# Changing a nanobody against ribosomal protein bS20

The target is bS20, a protein of the small ribosomal subunit, from a Nitrospirota bacterium. The site is a helical surface where basic and small polar side chains lie among hydrophobic ones.

Target sequence: MAQKKLKRSISGLKRIRQSKKHNLVNTAVKSEIKTLVKKLNSAITTGVKEDIHSSLLKATRALSKASSSGVLHKNTSSRKISRISKSAHKVLSS

Starting nanobody: QVQLQESGGGLVQPGGSLRLSCTASESTYEIDSWGWYRQISGKERELVARIDLVDKKIDYSDSVKGRFTITRDNTKNTVYLQMNSLKRGDTAVYYCNARRLRGLSYEDIWGQGTQVTVSS

Modelled complex:
């Protein structure tokens, strides 16, 4: 009983350290996405099509990777991709 | 609908050179990478070269490194494969590929292929 509790306690501490590491990685991924979306919105405002295209590709890929890795729910990533794509294509199509 | 057209294939002697071209039928703002693949008779289609437009990385298969070069002309929706120091083992049908992200899934767009034959 004591040895089993000690193993659970040690395993629990490992789980806590792993969970904190995952939260730091997830926060970094979400921060990168926020930065990429901001850059895209700025490019849309300035209207330079090549900058919009490059920024859209970067933001879209980051959102897709975040969904695949479980950092973002698929529905969240899909909605965000749809919104940024619509915004970009209004200018790219004009 | 985007269509890809390859050109530049043909017959060449070992040690020779060819330049393949692949032109998209319309603007390709949603394409995030371009690639060249080949199918050697009796084998599965394999990667030759790929250029990623997001991170600007270029990948070559080990069998073509130092001999083949992929380049892209942004203004003409065209990618190229310069093939130097050709060997008999490079004989294959070469296919252009464009990859784009549709929602959360990647879509591959393929050309119909161009034959390269290295023979003396």
């Amino acid at each position: 009983m004591a040895q089993k509790k000690l193993k659970r306690s040690i395993s629990g501490l490992k789980r806590i350290r792993q969970s904190k590491k995952h939260n730091l990685v997830n926060t970094a991924v979400k921060s990168e996405i926020k930065t990429l979306v901001k850059k895209l919105n700025s490019a849309i405002t300035t209207g330079v099509k090549e900058d919009i295209h490059s920024s859209l590709l970067k933001a879209t890929r980051a959102l897709s990777k975040a969904s695949s890795s479980g950092v973002l729910h698929k529905n969240t990533s899909s909605r965000k991709i749809s919104r940024i794509s619509k915004s970009a294509h209004k200018v790219l199509s004009s | 609908q985007v269509q890809l057209q390859e050109s530049g294939g043909g017959l060449v002697q070992p040690g020779g050179s060819l330049r393949l071209s692949c032109t998209a039928s319309e603007s390709t703002y949603e394409i995030d990478s371009w690639g060249w693949y080949r199918q050697i008779s009796g084998k599965e289609r394999e990667l030759v070269a790929r250029i990623d437009l997001v991170d600007k990385k270029i990948d070559y298969s080990d069998s073509v490194k130092g001999r083949f070069t992929i380049t892209r002309d942004n203004t003409k929706n065209t990618v190229y494969l310069q093939m130097n120091s050709l060997k008999r083992g490079d004989t294959a049908v070469y296919y252009c590929n464009a990859r784009r992200l549709r929602g959360l899934s990647y879509e591959d767009i393929w050309g119909q292929g161009t034959q390269v034959t290295v023979s003396s």

Numbering runs sequentially along each chain rather than following an antibody scheme. Every binding outcome here is computed from predicted structures, and nothing is measured.

At the start, the binder's CDR1 loop meets target His53, Arg61 and Leu92, CDR2 meets Leu57, Lys58 and Arg61, and CDR3 meets Thr60, Ser64, Lys74 and Ser78. Each candidate changes the binder in the best design so far and is compared with that design.

## Leu53His

The binder's Leu53, in CDR2, only grazes target Leu57. Binding under Leu53His is predicted to be severely impaired, and no reliable pose emerges. The polar ring may suit this hydrophobic spot poorly, though so light a contact hardly explains the size of the loss.

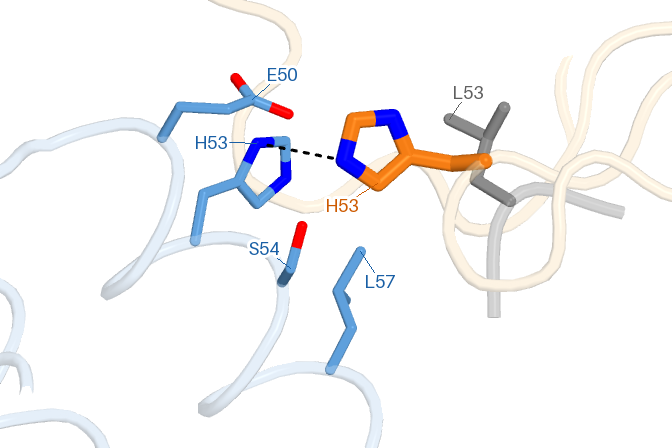
Leu53His near target His53 and Leu57, with the old side chain gray, the new one orange and target residues blue. These views use one predicted model apiece and draw its polar contacts as dashes; only those that persist from model to model count as bonds in the text.

## Val54Thr

Val54, in CDR2, packs against target Leu57, Lys58 and Arg61. The predicted effect of Val54Thr is strongly detrimental, leaving the binding mode uncertain. Threonine keeps valine's shape but replaces a methyl with a hydroxyl, so this patch probably prefers a nonpolar partner.

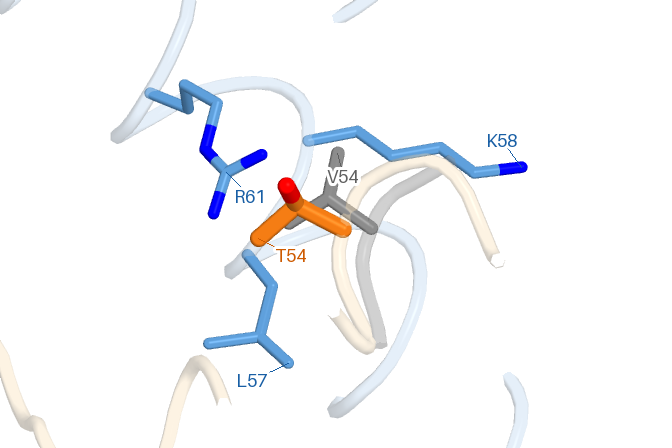
Val54Thr laid onto the earlier pose, beside target Leu57, Lys58 and Arg61.

## Gly103Asn, Leu104Ile and Tyr106Gln

In CDR3, Gly103 brushes target Ile81, Leu104 rests on Lys74 and Ser78, and Tyr106 skims Arg61. The variant's predicted affinity increases, and it becomes the best design so far.

Asn103 hydrogen-bonds to target Ser78, including its backbone, and to Ser82, while packing on Ser78 and Ile81. Ile104 keeps leucine's contacts, adds target Ser77 and makes a backbone hydrogen bond to Ser64. Gln106 has no lasting contact, and binder Leu101 leaves target Ser64. The new polar bonds plausibly suit this serine-rich stretch, but no single change can be credited.

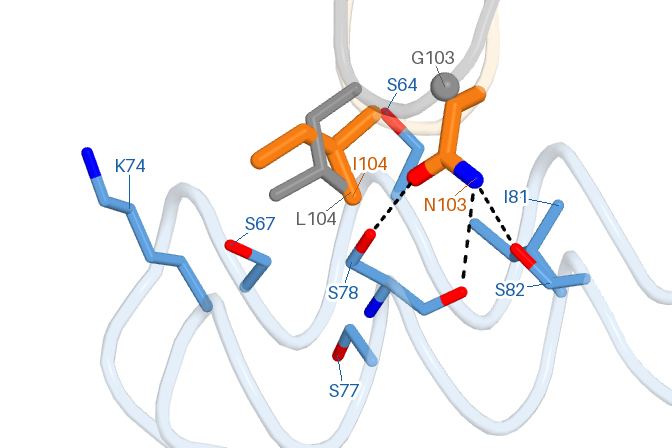
Gly103Asn and Leu104Ile among target Ser64, Lys74, Ser77, Ser78, Ile81 and Ser82.

## Tyr29Phe, Asp32Glu and Asp52Glu

Tyr29, in CDR1, packs on target His53, His89 and Leu92, with hydrogen bonds involving backbone atoms to His53 and Leu92. Asp32 (CDR1) and Asp52 (CDR2) form salt bridges with target Arg61. Binding under these changes is predicted to be greatly impaired, with no dependable pose. The missing hydroxyl or either lengthened acid could be responsible.

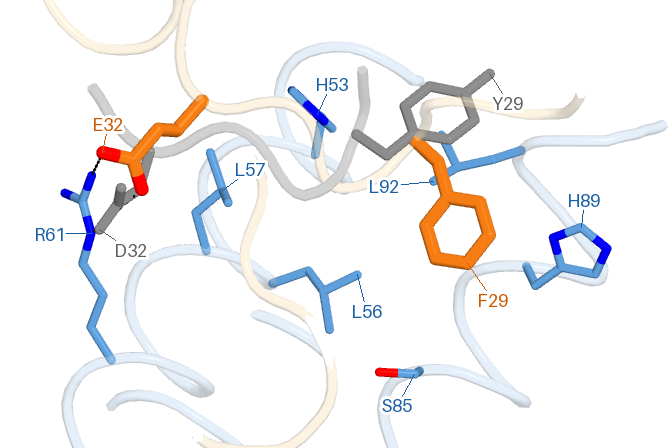
Tyr29Phe and Asp32Glu with target His53, Arg61, His89 and Leu92.

## Ile31Glu, Asp32Tyr and Asn103Gly

Ile31, in CDR1, lightly touches target His53 and Leu57, Asp32 pairs with Arg61, and Asn103 bonds to Ser78 and Ser82. The predicted effect is very unfavorable, and the binder cannot be placed with confidence. Losing the amide or introducing charge near target Leu57 may matter, but the causes cannot be separated.

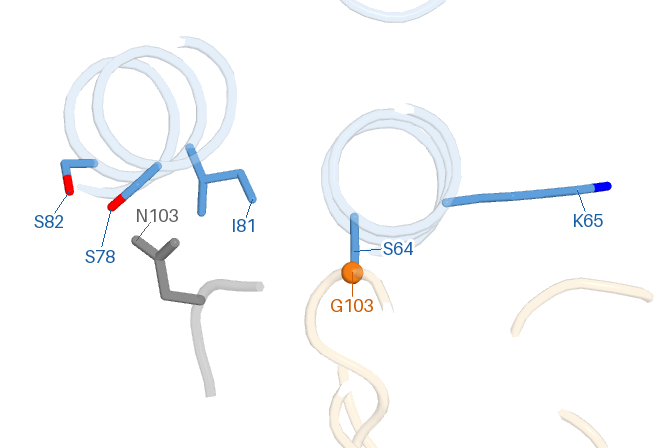
Asn103Gly laid onto the earlier pose, near target Ser78, Ile81 and Ser82.

## Asp52Leu, Val54Ile and Asn103Thr

Asp52 pairs with target Arg61, Val54 packs beside it, and Asn103 engages Ser78, Ile81 and Ser82. The variant's predicted affinity falls sharply, and its pose is unresolved. Leucine cannot form a salt bridge, isoleucine adds bulk and threonine has less reach than asparagine; any of these may contribute.

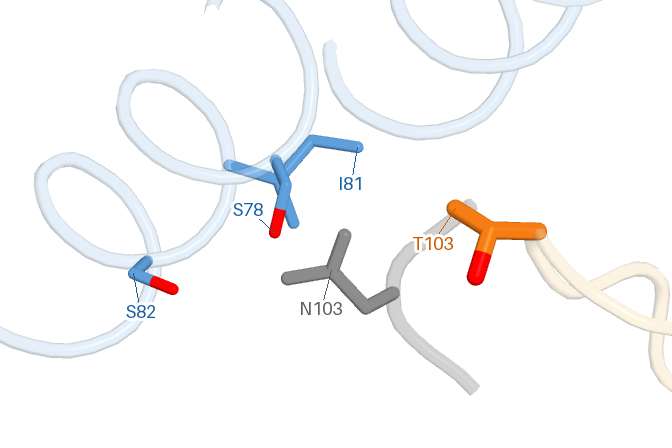
Asn103Thr laid onto the earlier pose, facing target Ser78, Ile81 and Ser82.

## Asp32Pro

Asp32 both packs against target Arg61 and pairs with its charge. Binding under Asp32Pro is predicted to be much weaker, with no credible pose. The salt bridge is no longer possible, but proline also restricts the backbone and removes its amide hydrogen, which may distort CDR1.

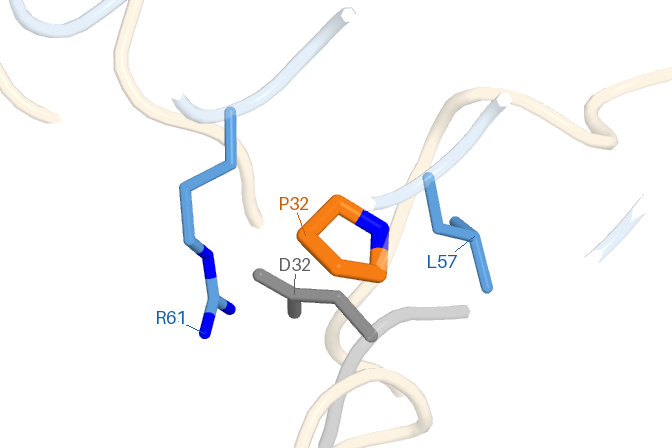
Asp32Pro beside target Leu57 and Arg61.

## Leu101Phe

Leu101, in CDR3, lies against target Thr60 and Arg61. The predicted effect of Leu101Phe is favorable, and the change is carried forward. Phe101 keeps both partners and reaches target Ser64, while binder Ile104 gains packing on target Ile81. The broader, flat side chain probably covers the helix more fully.

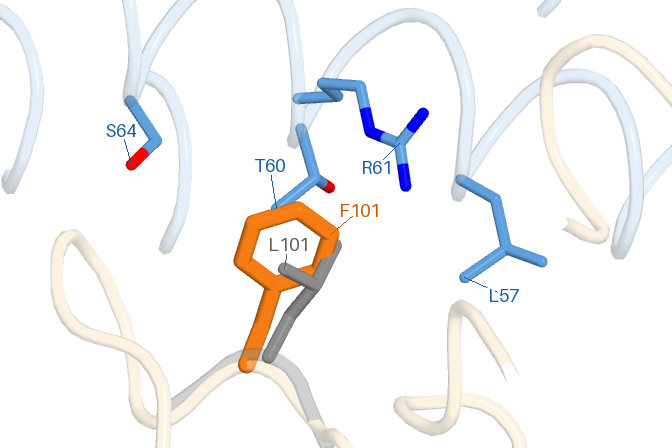
Leu101Phe against target Leu57, Thr60, Arg61 and Ser64.

## Ile31Trp

Ile31 now makes only marginal contact with target Leu57. The Ile31Trp variant's predicted affinity decreases. Tryptophan touches Leu57 no more firmly. Binder Glu30 gains a hydrogen bond to target His89 and Phe101 reaches Leu57, but Tyr29 loses its packing on His89 and Leu92. The bulky ring may shift CDR1 at the expense of that packing.

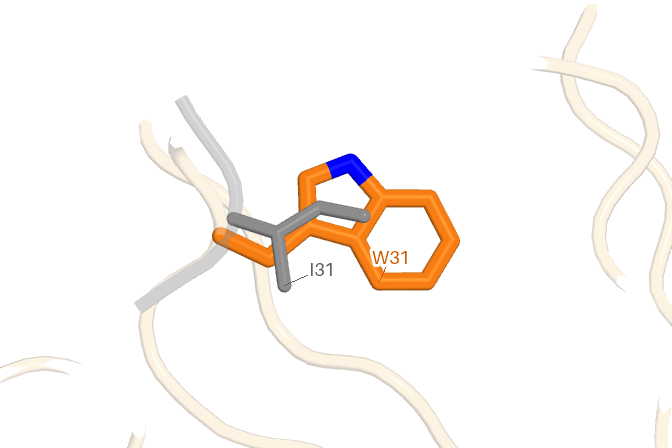
Ile31Trp, with no target residue close enough to be drawn.

## Tyr29Arg, Asp52Thr and Leu53Phe

Tyr29 sits against target His53, His89 and Leu92, Asp52 pairs with Arg61, and Leu53 grazes Leu57. Binding under these changes is predicted to be heavily impaired, and no trustworthy pose is found. Removing an acid and adding arginine may both be unwelcome on a basic target, although neither is tested alone here.

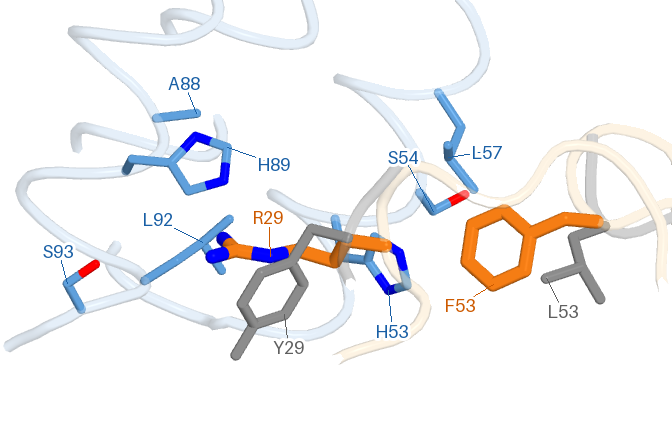
Tyr29Arg and Leu53Phe laid onto the earlier pose, near target His53, Leu57, His89 and Leu92.

## Tyr29Phe, Val54Asp and Ile104Leu

Tyr29 and Val54 pack around target His53 and Leu57, respectively, while Ile104 covers Lys74, Ser77, Ser78 and Ile81. The predicted effect is strongly detrimental, with no settled pose. Leucine at binder position 104 was compatible with the starting interface, which points tentatively to the other changes.

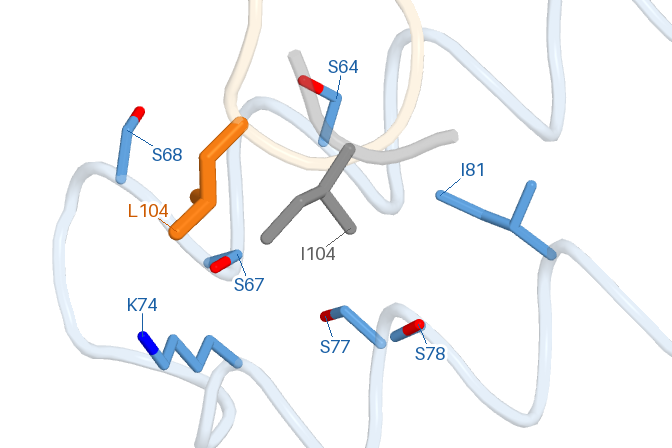
Ile104Leu laid onto the earlier pose, among target Ser64, Lys74, Ser77, Ser78 and Ile81.

## Tyr29Val

Tyr29 spans target His53, His89 and Leu92. The Tyr29Val variant's predicted affinity drops steeply, and its placement is uncertain. This change isolates the position, and suggests that a short, branched side chain cannot replace the reach and surface of tyrosine.

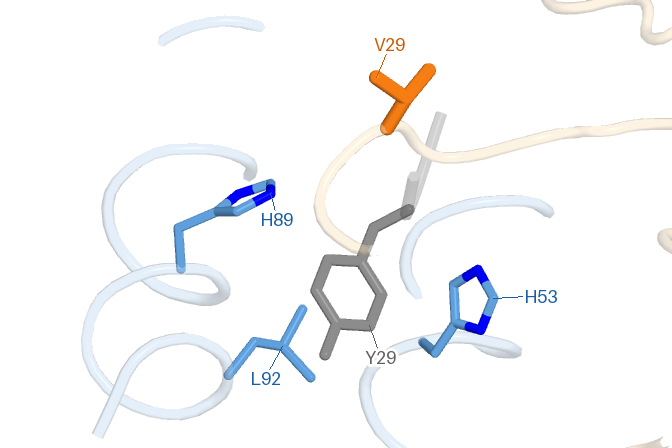
Tyr29Val laid onto the earlier pose, opposite target His53, His89 and Leu92.

## Asp52Thr

Asp52 forms a salt bridge with target Arg61. Binding under Asp52Thr is predicted to be greatly weakened. The neutral threonine retains only a faint contact with the arginine, so the lost charge pairing is the likely cause. It may also contribute to the earlier losses in candidates lacking this aspartate.

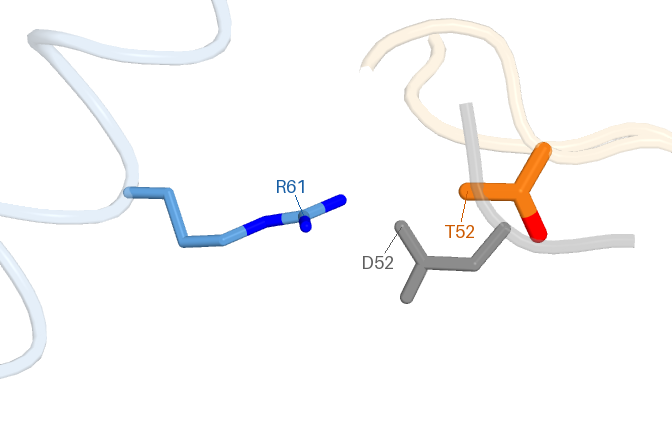
Asp52Thr beside target Arg61.

## Tyr29Leu, Asn103Trp and Ile104Tyr

Tyr29 rests on target His53, His89 and Leu92, while Asn103 and Ile104 meet the stretch around Ser78. The predicted effect is severely detrimental, and no convincing pose remains. The large rings may crowd the CDR3 contact, while leucine may cover less surface in CDR1; their shares are unknown.

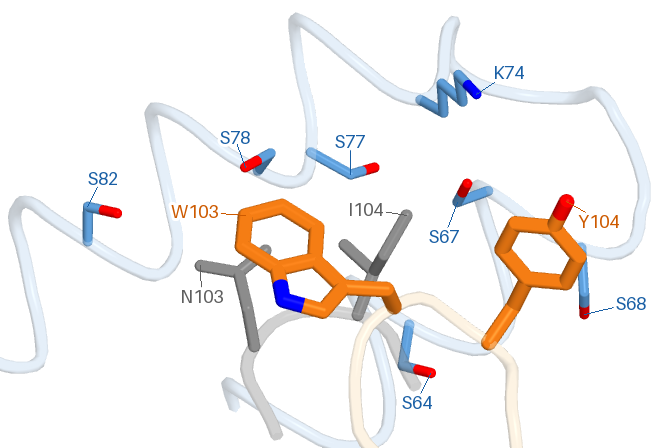
Asn103Trp and Ile104Tyr laid onto the earlier pose, near target Lys74, Ser77, Ser78 and Ser82.

## Asn103Gln

Asn103 hydrogen-bonds to target Ser78 and Ser82 and packs on Ile81. The Asn103Gln variant's predicted affinity decreases greatly. Glutamine merely brushes target Ser64, Ser78 and Ile81, and binder Ile104 loses its bond to Ser64 and its packing on Ile81. An extra methylene apparently puts the amide out of register and unsettles its neighbor.

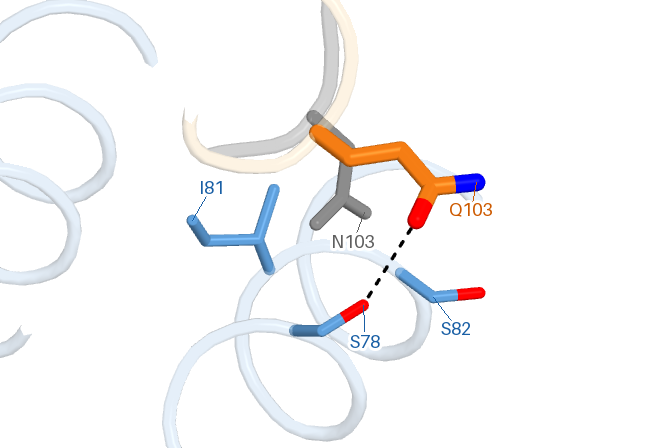
Asn103Gln facing target Ser78, Ile81 and Ser82.

## Asp32Phe

Asp32 makes a salt bridge with target Arg61. Binding under Asp32Phe is predicted to improve, and this candidate becomes the best design so far. Phe32 only lightly touches target Leu57 and Arg61, but binder Phe101 gains packing on Leu57. The ring may help by positioning Phe101, while Asp52 still supplies a counter-charge for the arginine. This also suggests that proline's cost came from more than lost charge.

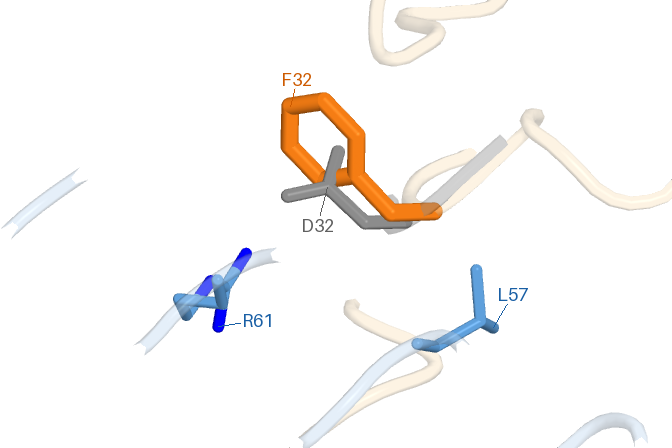
Asp32Phe near target Leu57 and Arg61.

## Phe32Tyr

Phe32 sits at the margin of target Leu57 and Arg61. The predicted effect of Phe32Tyr is about neutral, so phenylalanine stays. Tyr32 packs on both residues, and binder Gln106 gains a hydrogen bond to target Ser64. Either ring seems acceptable, and the added contacts bring no clear predicted benefit.

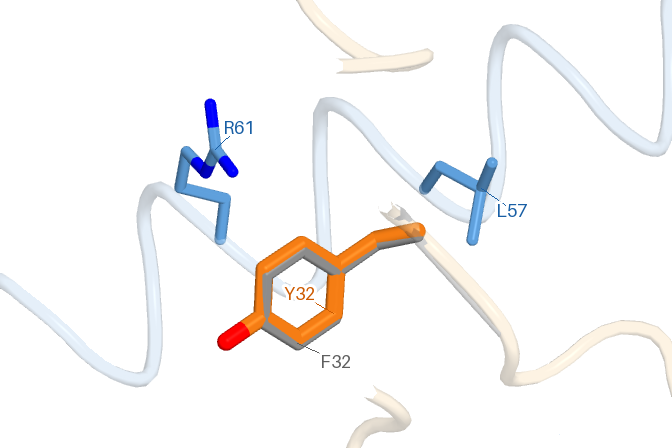
Phe32Tyr next to target Leu57 and Arg61.

## Phe101Trp

Phe101 covers target Leu57, Thr60 and Arg61. The Phe101Trp variant's predicted affinity declines. Tryptophan exchanges target Leu57 for Ser64, and binder Asn103 loses its hydrogen bond to target Ser82, although Glu30 gains one to His89. The larger ring probably displaces CDR3, making phenylalanine a better fit than either leucine or tryptophan.

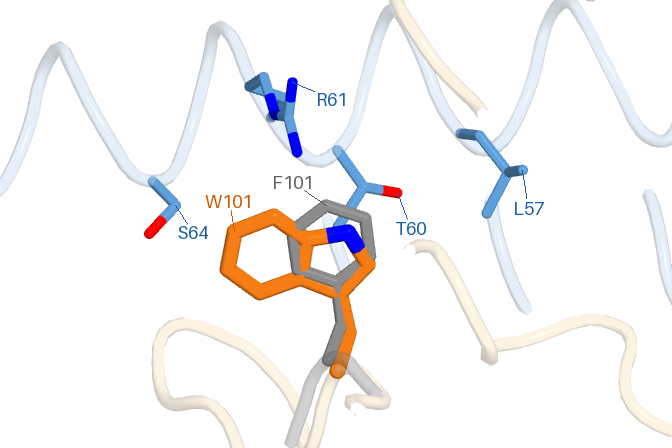
Phe101Trp against target Leu57, Thr60, Arg61 and Ser64.

## Val54Asp

Val54 nestles against target Leu57, Lys58 and Arg61. Binding under Val54Asp is predicted to be impaired. Aspartate still packs on Leu57 and Lys58 and forms a salt bridge with Arg61; binder Phe32 gains packing on target Leu57 as Leu53 loses it. As with threonine, polarity seems costly here, and the new charge pairing may offset that cost only in part.

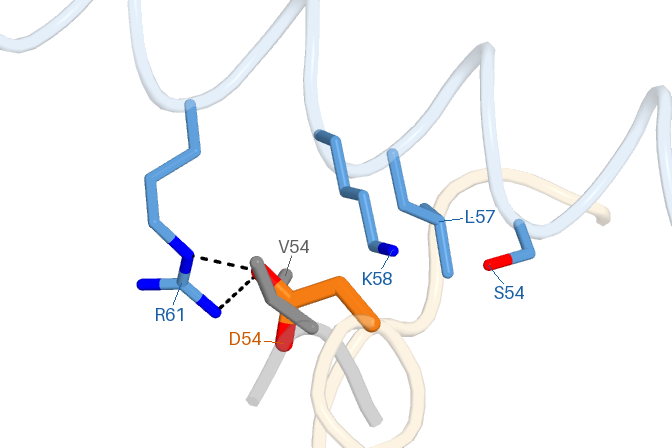
Val54Asp among target Leu57, Lys58 and Arg61.

## The resulting design

The best design overall carries Asp32Phe, Leu101Phe, Gly103Asn, Leu104Ile and Tyr106Gln. Its interface is modelled with confidence, and its predicted binding is far better than that of the starting nanobody.

Final sequence: QVQLQESGGGLVQPGGSLRLSCTASESTYEIFSWGWYRQISGKERELVARIDLVDKKIDYSDSVKGRFTITRDNTKNTVYLQMNSLKRGDTAVYYCNARRFRNISQEDIWGQGTQVTVSS

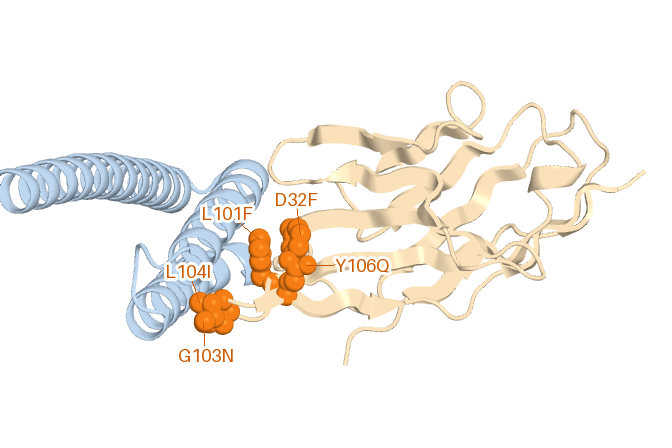
The final complex, with the target pale blue, the binder pale orange and side chains that differ from the start as orange spheres.

## What this target wants from a binder

At target His53, His89 and Leu92, the predictions favor tyrosine at binder position 29. Every candidate replacing it fares much worse, although only valine is tested alone.

Around target Leu57, Lys58, Thr60 and Arg61, they favor one well-placed acid, Asp52, with hydrophobic side chains nearby: Leu53, Val54 and Phe101. Position 32 does better with phenylalanine or tyrosine than with a second acid.

Along the target's serine-rich stretch, they favor the short amide of Asn103, which bonds to Ser78 and Ser82. Beside it, Ile104 packs on target Lys74, Ser77, Ser78 and Ile81 and makes a backbone hydrogen bond to Ser64, though its advantage over leucine is not isolated.

The predictions argue against removing the charge at binder position 52, polar replacements at 53 or 54, proline at 32, a longer amide at 103, and tryptophan at 31 or 101. A new salt bridge or a larger ring appears worthwhile only when the surrounding packing and hydrogen bonds survive.